# Designing a nanobody against an FHA domain-containing protein

The target is an FHA domain-containing protein from Candidatus Melainabacteria bacterium.

Target sequence: MPNSQVYLVLSETNEMFAITCPATIGSDRKSDVVLEHPYPEPIQVSITEADGKYQAKIEQGSFKAKSKIGIFPITVWTTINGKPLKSDMPLEEGDCLKIGENIYWFTLNAHDPPV

Starting nanobody, numbered sequentially rather than by an antibody scheme: QVQLVESGGGPVEAGGSLRLSCAASGRTSDIQLMAWFRQAPGKEREFLSVLLLGAGSTSIADSVKGRFTMSRDPAKITVYLQMNGLKPEDTAVYYCAASSSRGVNLNRPLTGFDDWGQGTQVTVSS

Co-folded model of the target and the binder:
């Protein structure tokens, strides 16, 4: 299968990550893209390509993880366009992949990196 | 575990061209990214270009876009940096870097590479 190059743009900073599918995004420092903000548990999301179509799924961890702010329990989510990533879900140009507080815009089109 | 050796640097007149080479040896099967950086005296190391080996595509820094081109030898783990229209401001030590990651932050690429060459000096005279 051919390898594909795609991009994730971190919403908070507009930093652009170039990745080759299949690629991983996660909490482990061996991930192809390492999360900038922690997730309450270990998490790994994969992005794969077949026939020009892209999909994401959680390889490790849960789309729904418990955490807290001080003593208050909260739930942290992994979603595509607000929908929980419960199984393989398509990724298309302009989609928003959220892994807790890490918000990425998915794009097939490169722009010059900020200087 | 990976050894990178740059070559092709040297003195050149302004407006001239050079082609730098970086040969990888050792445990090269895990390499997924190769990149060029440079460091001028008294400055921080600057990203120039990255090649994603799996896709065969490159990204290049705005500061050198249109003048520098990165490429690879299809038969071996060797990458090149073709530098045209050289200016005195291009004077620096040029470094090759490699990573086993399939992703790179194009805005902060320095932290994405664990294997580095020794560097090759490019000196551009006016």
């Amino acid at each position: 299968m051919p390898n594909s190059q795609v991009y994730l743009v971190l919403s908070e900073t507009n930093e652009m990550f170039a990745i080759t599918c299949p690629a991983t995004i996660g909490s482990d420092r061996k991930s192809d893209v390492v999360l900038e903000h922690p997730y309450p548990e270990p998490i790994q999301v994969s992005i794969t390509e077949a026939d020009g179509k892209y999909q994401a799924k959680i390889e490790q961890g849960s789309f729904k993880a418990k955490s807290k702010i001080g003593i208050f329990p909260i739930t942290v989510w992994t979603t595509i366009n607000g929908k929980p990533l419960k199984s393989d879900m398509p990724l298309e140009e302009g989609d928003c992949l959220k892994i807790g507080e890490n918000i990425y815009w998915f794009t097939l089109n490169a722009h010059d990196p900020p200087v | 575990q990976v050894q990178l050796v740059e070559s092709g640097g040297g003195p050149v007149e302004a407006g001239g061209s050079l082609r730098l080479s970086c040969a990888a040896s050792g445990r090269t099967s895990d390499i997924q990214l190769m990149a060029w950086f440079r460091q001028a005296p008294g400055k921080e190391r600057e990203f120039l270009s990255v090649l994603l080996l799996g896709a065969g595509s490159t990204s290049i820094a705005d500061s050198v876009k249109g003048r520098f081109t990165m490429s690879r030898d299809p038969a071996k783990i060797t990458v090149y940096l073709q530098m045209n229209g050289l200016k005195p401001e291009d004077t620096a030590v040029y470094y090759c870097a490699a990573s086993s990651s399939r992703g790179v932050n194009l805005n902060r690429p320095l932290t994405g590479f664990d294997d580095w060459g020794q560097g090759t000096q490019v000196t551009v005279s006016s």

Every structure and outcome here is a model's prediction, and none comes from an experiment.

## 1. Positions 102, 105 and 108

The first variant changes the binder's CDR3 loop: arginine 102 to isoleucine, asparagine 105 to alanine and arginine 108 to glutamate. Arg102 touches the target's Thr20, Pro22 and Asp32, Asn105 meets its Glu15 and Phe17, and Arg108 forms salt bridges with its Glu15 and Glu36.

Together these changes probably impair binding severely. The model cannot place the variant reliably, so the parent sequence stays. Glu108 would face two like charges, a plausible cause, though any of the three changes could contribute.

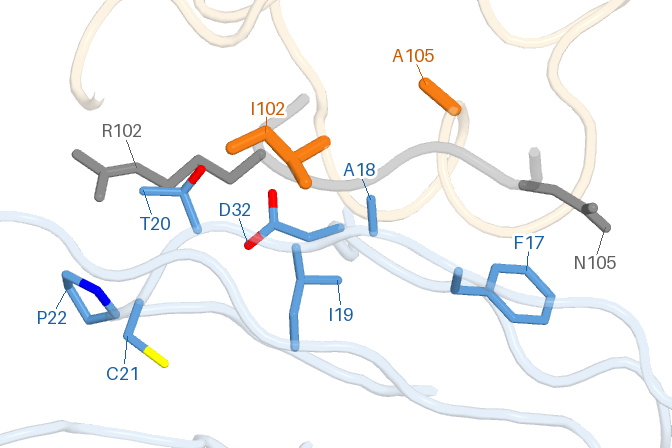
Arginine 102 to isoleucine and asparagine 105 to alanine, overlaid on the parent pose near target Phe17, Thr20, Pro22 and Asp32, with old side chains gray, new ones orange and target residues blue. Each close-up shows one of several predicted models, with close polar atoms joined by dashes; the discussion ignores those that don't recur across predictions.

## 2. Position 57

In CDR2, serine 57 changes to phenylalanine. The serine hydrogen-bonds to the target's Gln5.

With the parent sequence as the baseline, this lowers predicted affinity, and the change is dropped. The ring lies against target Gln5 and Tyr7, but the hydrogen bond goes and the binder's Leu52 loses Gln5. In this version of the loop, the new packing apparently does not repay those losses.

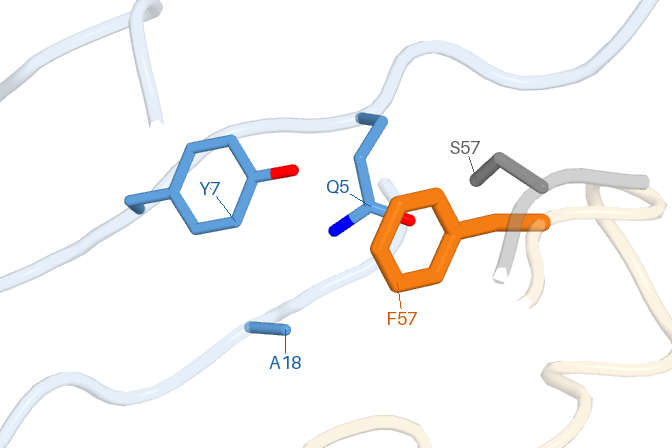
Serine 57 to phenylalanine, with target Gln5, Tyr7 and Ala18.

## 3. Position 102

Arginine 102 changes to glycine. The arginine rests against target Pro22 and Asp32 and makes hydrogen bonds involving backbone atoms with both and with Thr20.

Putting glycine here should make binding much weaker. No dependable binding position emerges, and Arg102 stays. Glycine removes the packing side chain and adds flexibility, which may unsettle the backbone bonds too.

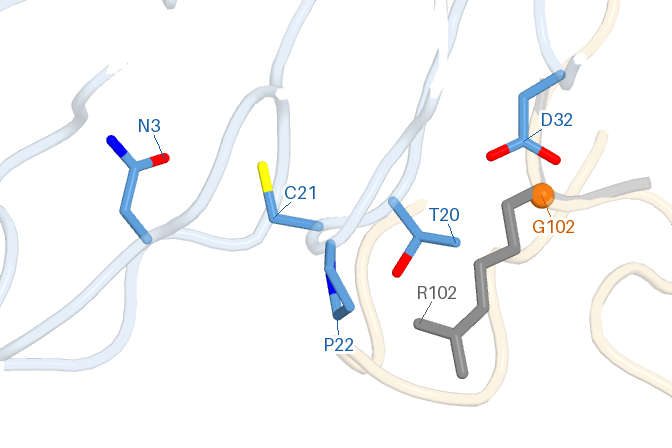
Arginine 102 to glycine, with target Thr20, Cys21, Pro22 and Asp32.

## 4. Positions 57, 104 and 106

This variant changes serine 57 to tyrosine, valine 104 to phenylalanine and leucine 106 to arginine. Ser57 bonds to target Gln5. Val104 and Leu106 pair backbone to backbone with the target strand at Ala18 and Met16, and the leucine side chain covers both.

Predicted binding gets far worse, with no settled arrangement of the complex, and the variant is discarded. Added bulk and a charge on a nonpolar patch may disrupt the strand pairing, but the effects cannot be separated.

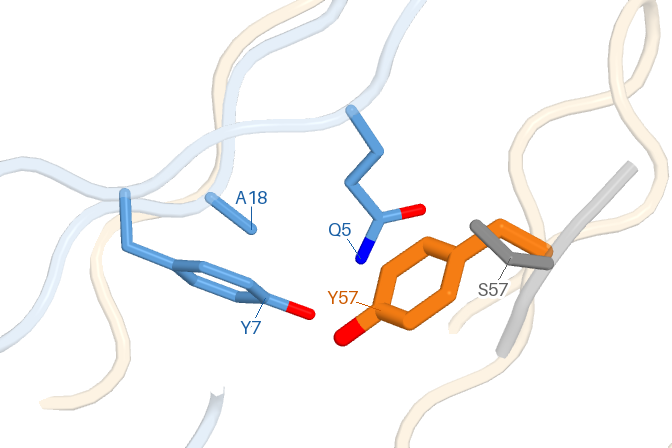
Serine 57 to tyrosine, overlaid on the parent pose near target Gln5, Tyr7 and Ala18.

## 5. Positions 53, 57 and 105

Here leucine 53 changes to isoleucine, serine 57 to tyrosine and asparagine 105 to arginine. Leu53 has no steady partner, Ser57 bonds to target Gln5, and Asn105 bonds to target Glu15 beside Phe17.

In the model, this looks like a much worse binder than the parent sequence, which is retained. Its placement is uncertain. Arginine could complement Glu15 in charge yet be too long for the site, though the other changes may matter as much.

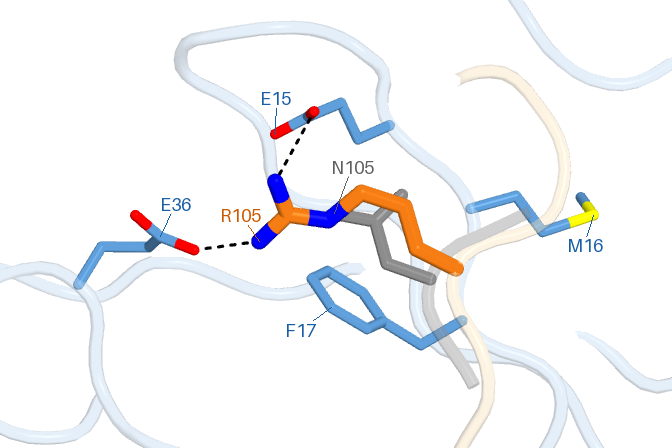
Asparagine 105 to arginine, with target Glu15, Met16, Phe17 and Glu36.

## 6. Positions 52, 57 and 108

The changes are leucine 52 to glutamine, serine 57 to aspartate and arginine 108 to proline. On the target, Leu52 touches Gln5, Ala18 and Ile19, Ser57 bonds to Gln5, and Arg108 pairs with Glu15 and Glu36.

The combination probably damages binding badly and is set aside. The model finds no convincing complex. A likely explanation is that the variant gives up nonpolar packing and the Arg108 salt bridges at once.

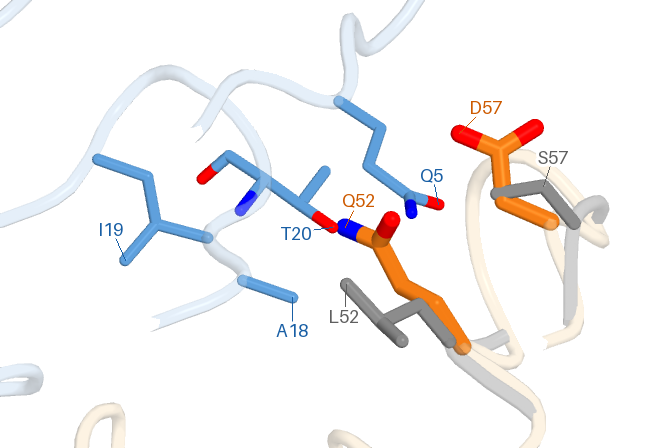
Leucine 52 to glutamine and serine 57 to aspartate, overlaid on the parent pose near target Gln5, Ala18, Ile19 and Thr20.

## 7. Positions 54, 55 and 57

Within CDR2, glycine 54 changes to proline, alanine 55 to glutamine and serine 57 to phenylalanine. Gly54 grazes target Thr20, Ala55 grazes target Asn3, Gln5 and Thr20, and Ser57 bonds to Gln5.

Relative to the parent sequence, these changes raise predicted affinity, and all three carry forward. Pro54 sits against Thr20, Gln55 brushes it, and Phe57 meets Gln5. The binder's Arg102 gains a bond to the backbone of target Cys21, while its Leu52 loses Gln5 and Ile19. Since Phe57 alone was unfavorable, its neighbors seem to matter, perhaps because proline stiffens the loop.

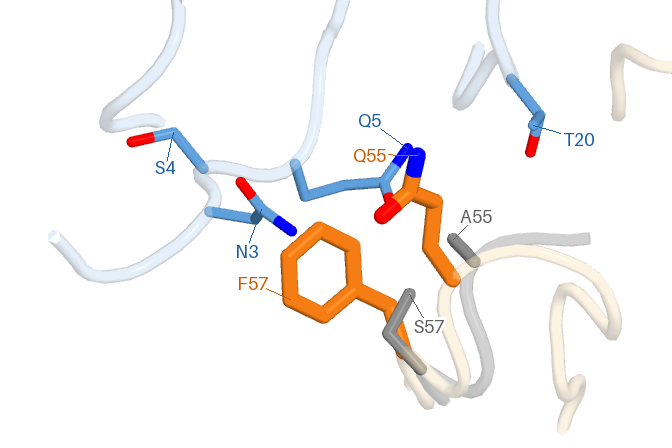
Alanine 55 to glutamine and serine 57 to phenylalanine, with target Asn3, Ser4, Gln5 and Thr20.

## 8. Position 101

In CDR3, serine 101 changes to arginine. The serine hydrogen-bonds to the backbone of target Asp32.

Adding this arginine should make binding tighter, and it joins the parent sequence. It bonds to the backbone of target Arg29 and Ser31, although the binder's Arg102 loses its bond to Cys21. The long side chain, rich in hydrogen-bond donors, probably reaches carbonyl groups that serine cannot.

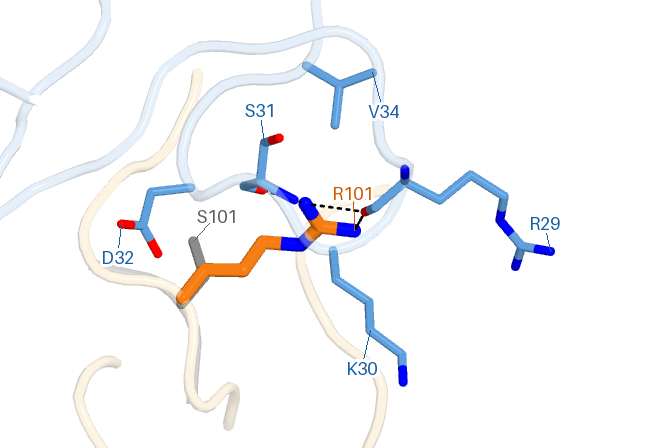
Serine 101 to arginine, with target Arg29, Lys30, Ser31, Asp32 and Val34.

## 9. Position 57

Phenylalanine 57, which lies against target Gln5, changes back to serine.

Modelled binding gets worse, so Phe57 stays. Ser57 recovers its hydrogen bond and the binder's Leu52 touches Gln5 again, but its Arg102 loses packing with target Thr20. Compare variant 2: the preference at this position has reversed, suggesting that the ring pays off in the remodelled loop but not in the original one.

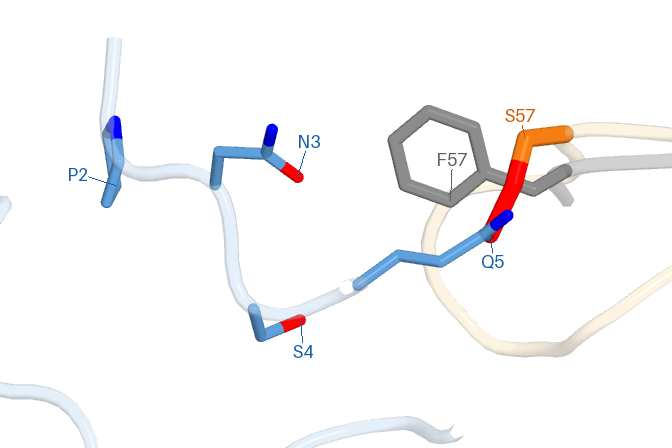
Phenylalanine 57 to serine, with target Pro2, Asn3, Ser4 and Gln5.

## 10. Position 105

Asparagine 105 changes to glutamine. The asparagine hydrogen-bonds to target Glu15 and nestles against it and Phe17.

This variant is predicted to be a much worse binder than the parent sequence and is dropped. Gln105 keeps the bond and the Phe17 contact but loses the packing with Glu15, while the binder's Gln55 and Phe57 gain contacts. The extra methylene may spoil a close fit, though the contacts hardly explain so large a loss.

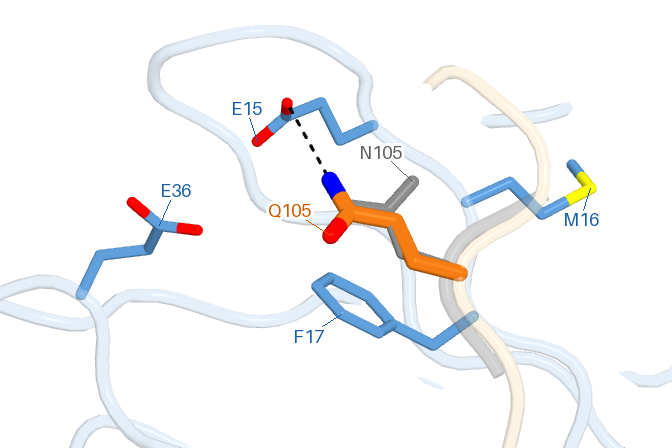
Asparagine 105 to glutamine, with target Glu15, Met16, Phe17 and Glu36.

## 11. Positions 55, 106 and 107

This variant changes glutamine 55 to isoleucine, leucine 106 to isoleucine and asparagine 107 to glycine. Gln55 has no steady partner, Leu106 covers target Met16 and Ala18, and Asn107 touches target Glu15 and bonds to the Met16 backbone.

The set probably weakens binding greatly and is not kept. Ile55 reaches target Gln5, and Ile106 keeps the leucine's contacts and adds target Tyr7, but Gly107 only skims Met16. Losing the asparagine's hold is a reasonable suspect, though it is not isolated here.

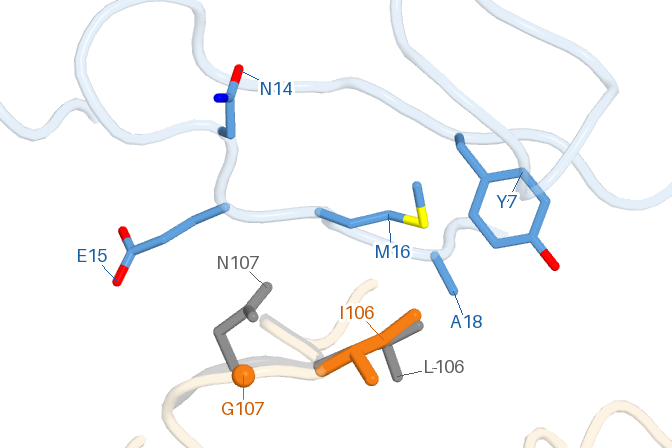
Leucine 106 to isoleucine and asparagine 107 to glycine, with target Tyr7, Glu15, Met16 and Ala18.

## 12. Position 32

In CDR1, glutamine 32 changes to tyrosine. The glutamine makes no lasting contact with the target.

Against the parent sequence, this raises computed affinity, and Tyr32 carries forward. The ring only brushes target Thr20, but the binder's Leu52 gains packing with target Gln5, Ile19 and Thr20. The benefit may therefore be indirect, with the ring helping to seat CDR2.

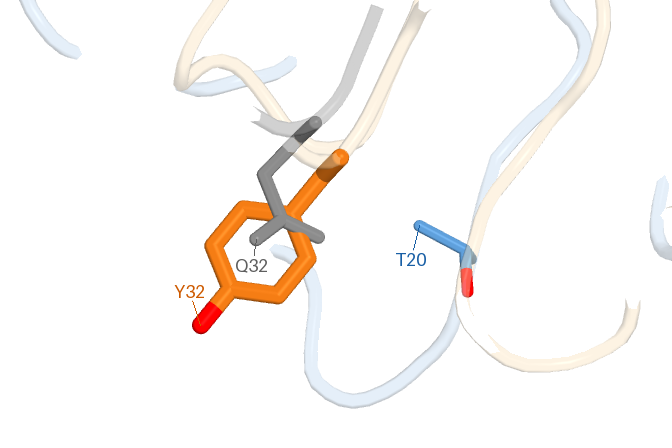
Glutamine 32 to tyrosine, with target Thr20.

## 13. Positions 57, 101 and 107

Phenylalanine 57 and arginine 101 both change to serine, and asparagine 107 to arginine. On the target, Phe57 now spans Asn3, Ser4 and Gln5, Arg101 bonds to Arg29 and Ser31, and Asn107 holds Glu15 and Met16.

These changes should make binding far weaker, so the parent sequence stands. Of those partners, Ser57 keeps only Gln5 and Arg107 only Glu15, while Ser101 merely grazes target Asp32. A new bond from the binder's Ser59 to target Tyr7 apparently cannot offset losses at three sites.

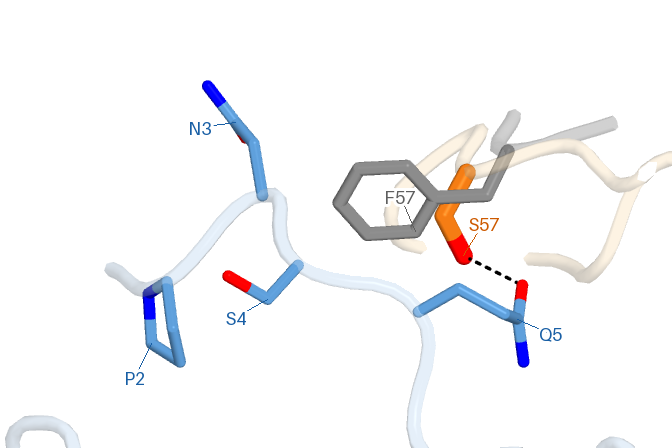
Phenylalanine 57 to serine, with target Pro2, Asn3, Ser4 and Gln5.

## 14. Position 107

Asparagine 107 changes to aspartate. The asparagine lies against target Glu15 and bonds to the Met16 backbone.

With this change, predicted binding gets worse, and Asn107 stays. Aspartate keeps both contacts, although the binder's Leu52 loses target Gln5. The shape is nearly identical, so the likely cost is a negative charge beside Glu15.

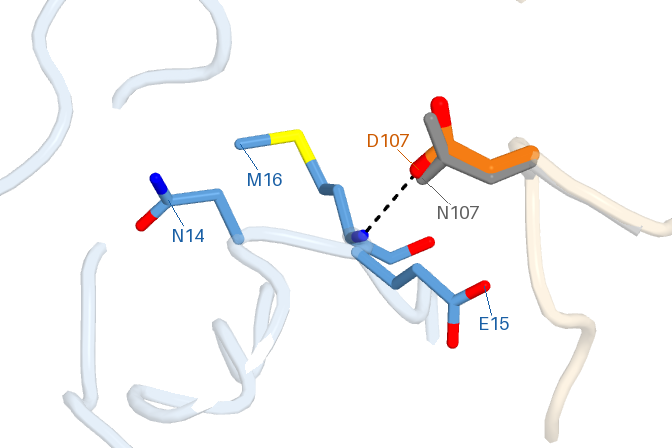
Asparagine 107 to aspartate, with target Asn14, Glu15 and Met16.

## 15. Position 52

In CDR2, leucine 52 changes to tryptophan. The leucine fits against target Gln5, Ala18, Ile19 and Thr20.

The modelled variant looks like a far worse binder than the parent sequence and is discarded. Trp52 loses Ile19. The binder's Tyr32, Gln55 and Phe57 gain contacts with Thr20, but its Leu53 and Arg102 each lose one there, and Arg101 loses target Ser31. The large ring probably pushes the surrounding loops out of position.

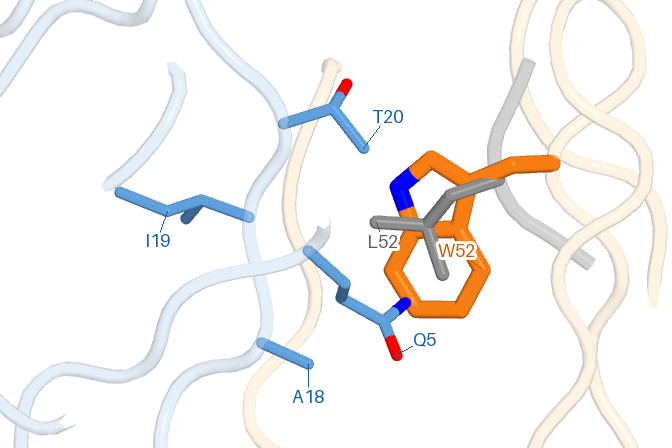
Leucine 52 to tryptophan, with target Gln5, Ala18, Ile19 and Thr20.

## 16. Position 106

Leucine 106 changes to phenylalanine. The leucine touches target Tyr7, Met16 and Ala18 and pairs with the Met16 backbone.

This probably impairs binding greatly, and Leu106 is retained. Phe106 preserves those contacts and adds target Pro113, while the binder's Leu52 loses Gln5. The ring may be too bulky, but the contacts do not account for the size of the drop.

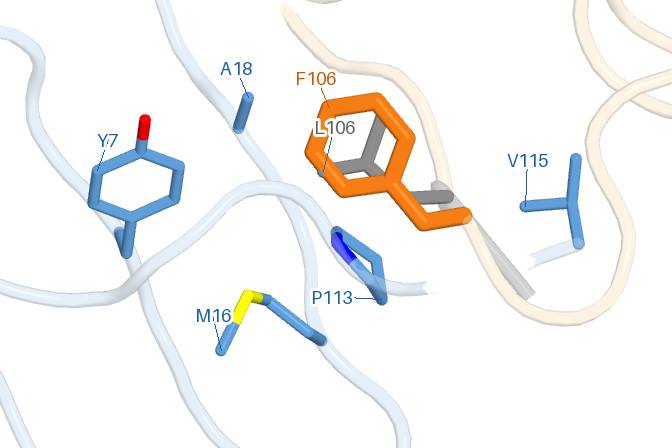
Leucine 106 to phenylalanine, with target Tyr7, Met16, Ala18, Pro113 and Val115.

## 17. Positions 57, 102 and 103

The changes are phenylalanine 57 to threonine, arginine 102 to lysine and glycine 103 to histidine. On the target, Phe57 covers Asn3 to Gln5, Arg102 engages Thr20, Pro22, Ala23 and Asp32, and Gly103 skims Ala18, Ile19 and Asp32.

Compared with the parent sequence, the set sharply lowers predicted affinity and is dropped. The model cannot settle on a complex. Lysine lacks arginine's flat hydrogen-bonding head, histidine may crowd the interface, and threonine offers no ring, so any of them could be responsible.

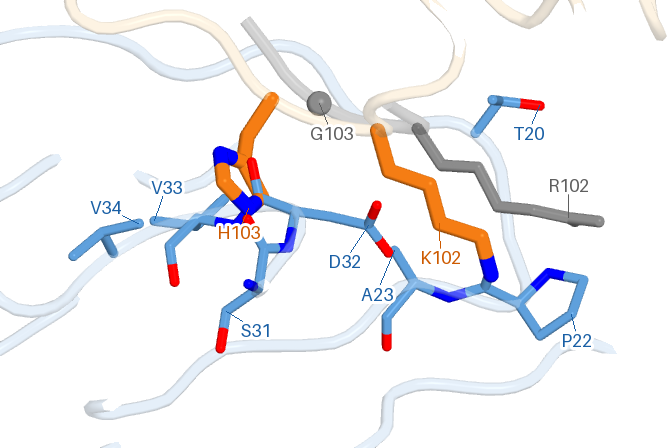
Arginine 102 to lysine and glycine 103 to histidine, overlaid on the parent pose near target Thr20, Pro22, Ala23 and Asp32.

## What the predictions favor

The best design is variant 12, carrying Tyr32, Pro54, Gln55, Phe57 and Arg101. It is predicted to bind far better than the starting nanobody, and the model is confident about its interface.

Final sequence: QVQLVESGGGPVEAGGSLRLSCAASGRTSDIYLMAWFRQAPGKEREFLSVLLLPQGFTSIADSVKGRFTMSRDPAKITVYLQMNGLKPEDTAVYYCAASSRRGVNLNRPLTGFDDWGQGTQVTVSS

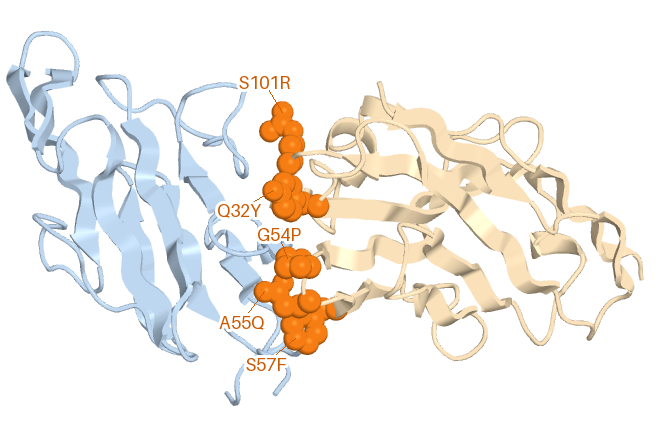
The final complex, with the target pale blue, the binder pale orange and side chains that differ from the start as orange spheres.

The predictions favor a CDR3 whose positions 102, 104 and 106 pair with the target backbone at Thr20, Ala18 and Met16. Arginines at 101 and 102 hold the target's Arg29 to Asp32 loop and its Pro22 region. Near target Glu15, the binder does best with short, neutral amides at 105 and 107, and it retains Arg108 opposite Glu15 and Glu36, although that residue is never changed alone.

Leucine is the preferred size at binder positions 52 and 106, on either side of target Ala18. Phe57 suits target Asn3 to Gln5 when accompanied by Pro54 and Gln55, and Tyr32 seems to support the packing around target Thr20.

The predictions argue against large aromatic rings at 52 or 106, glycine at 102, a longer side chain at 105 and negative charge beside target Glu15, even where a change keeps the old contacts or adds new ones.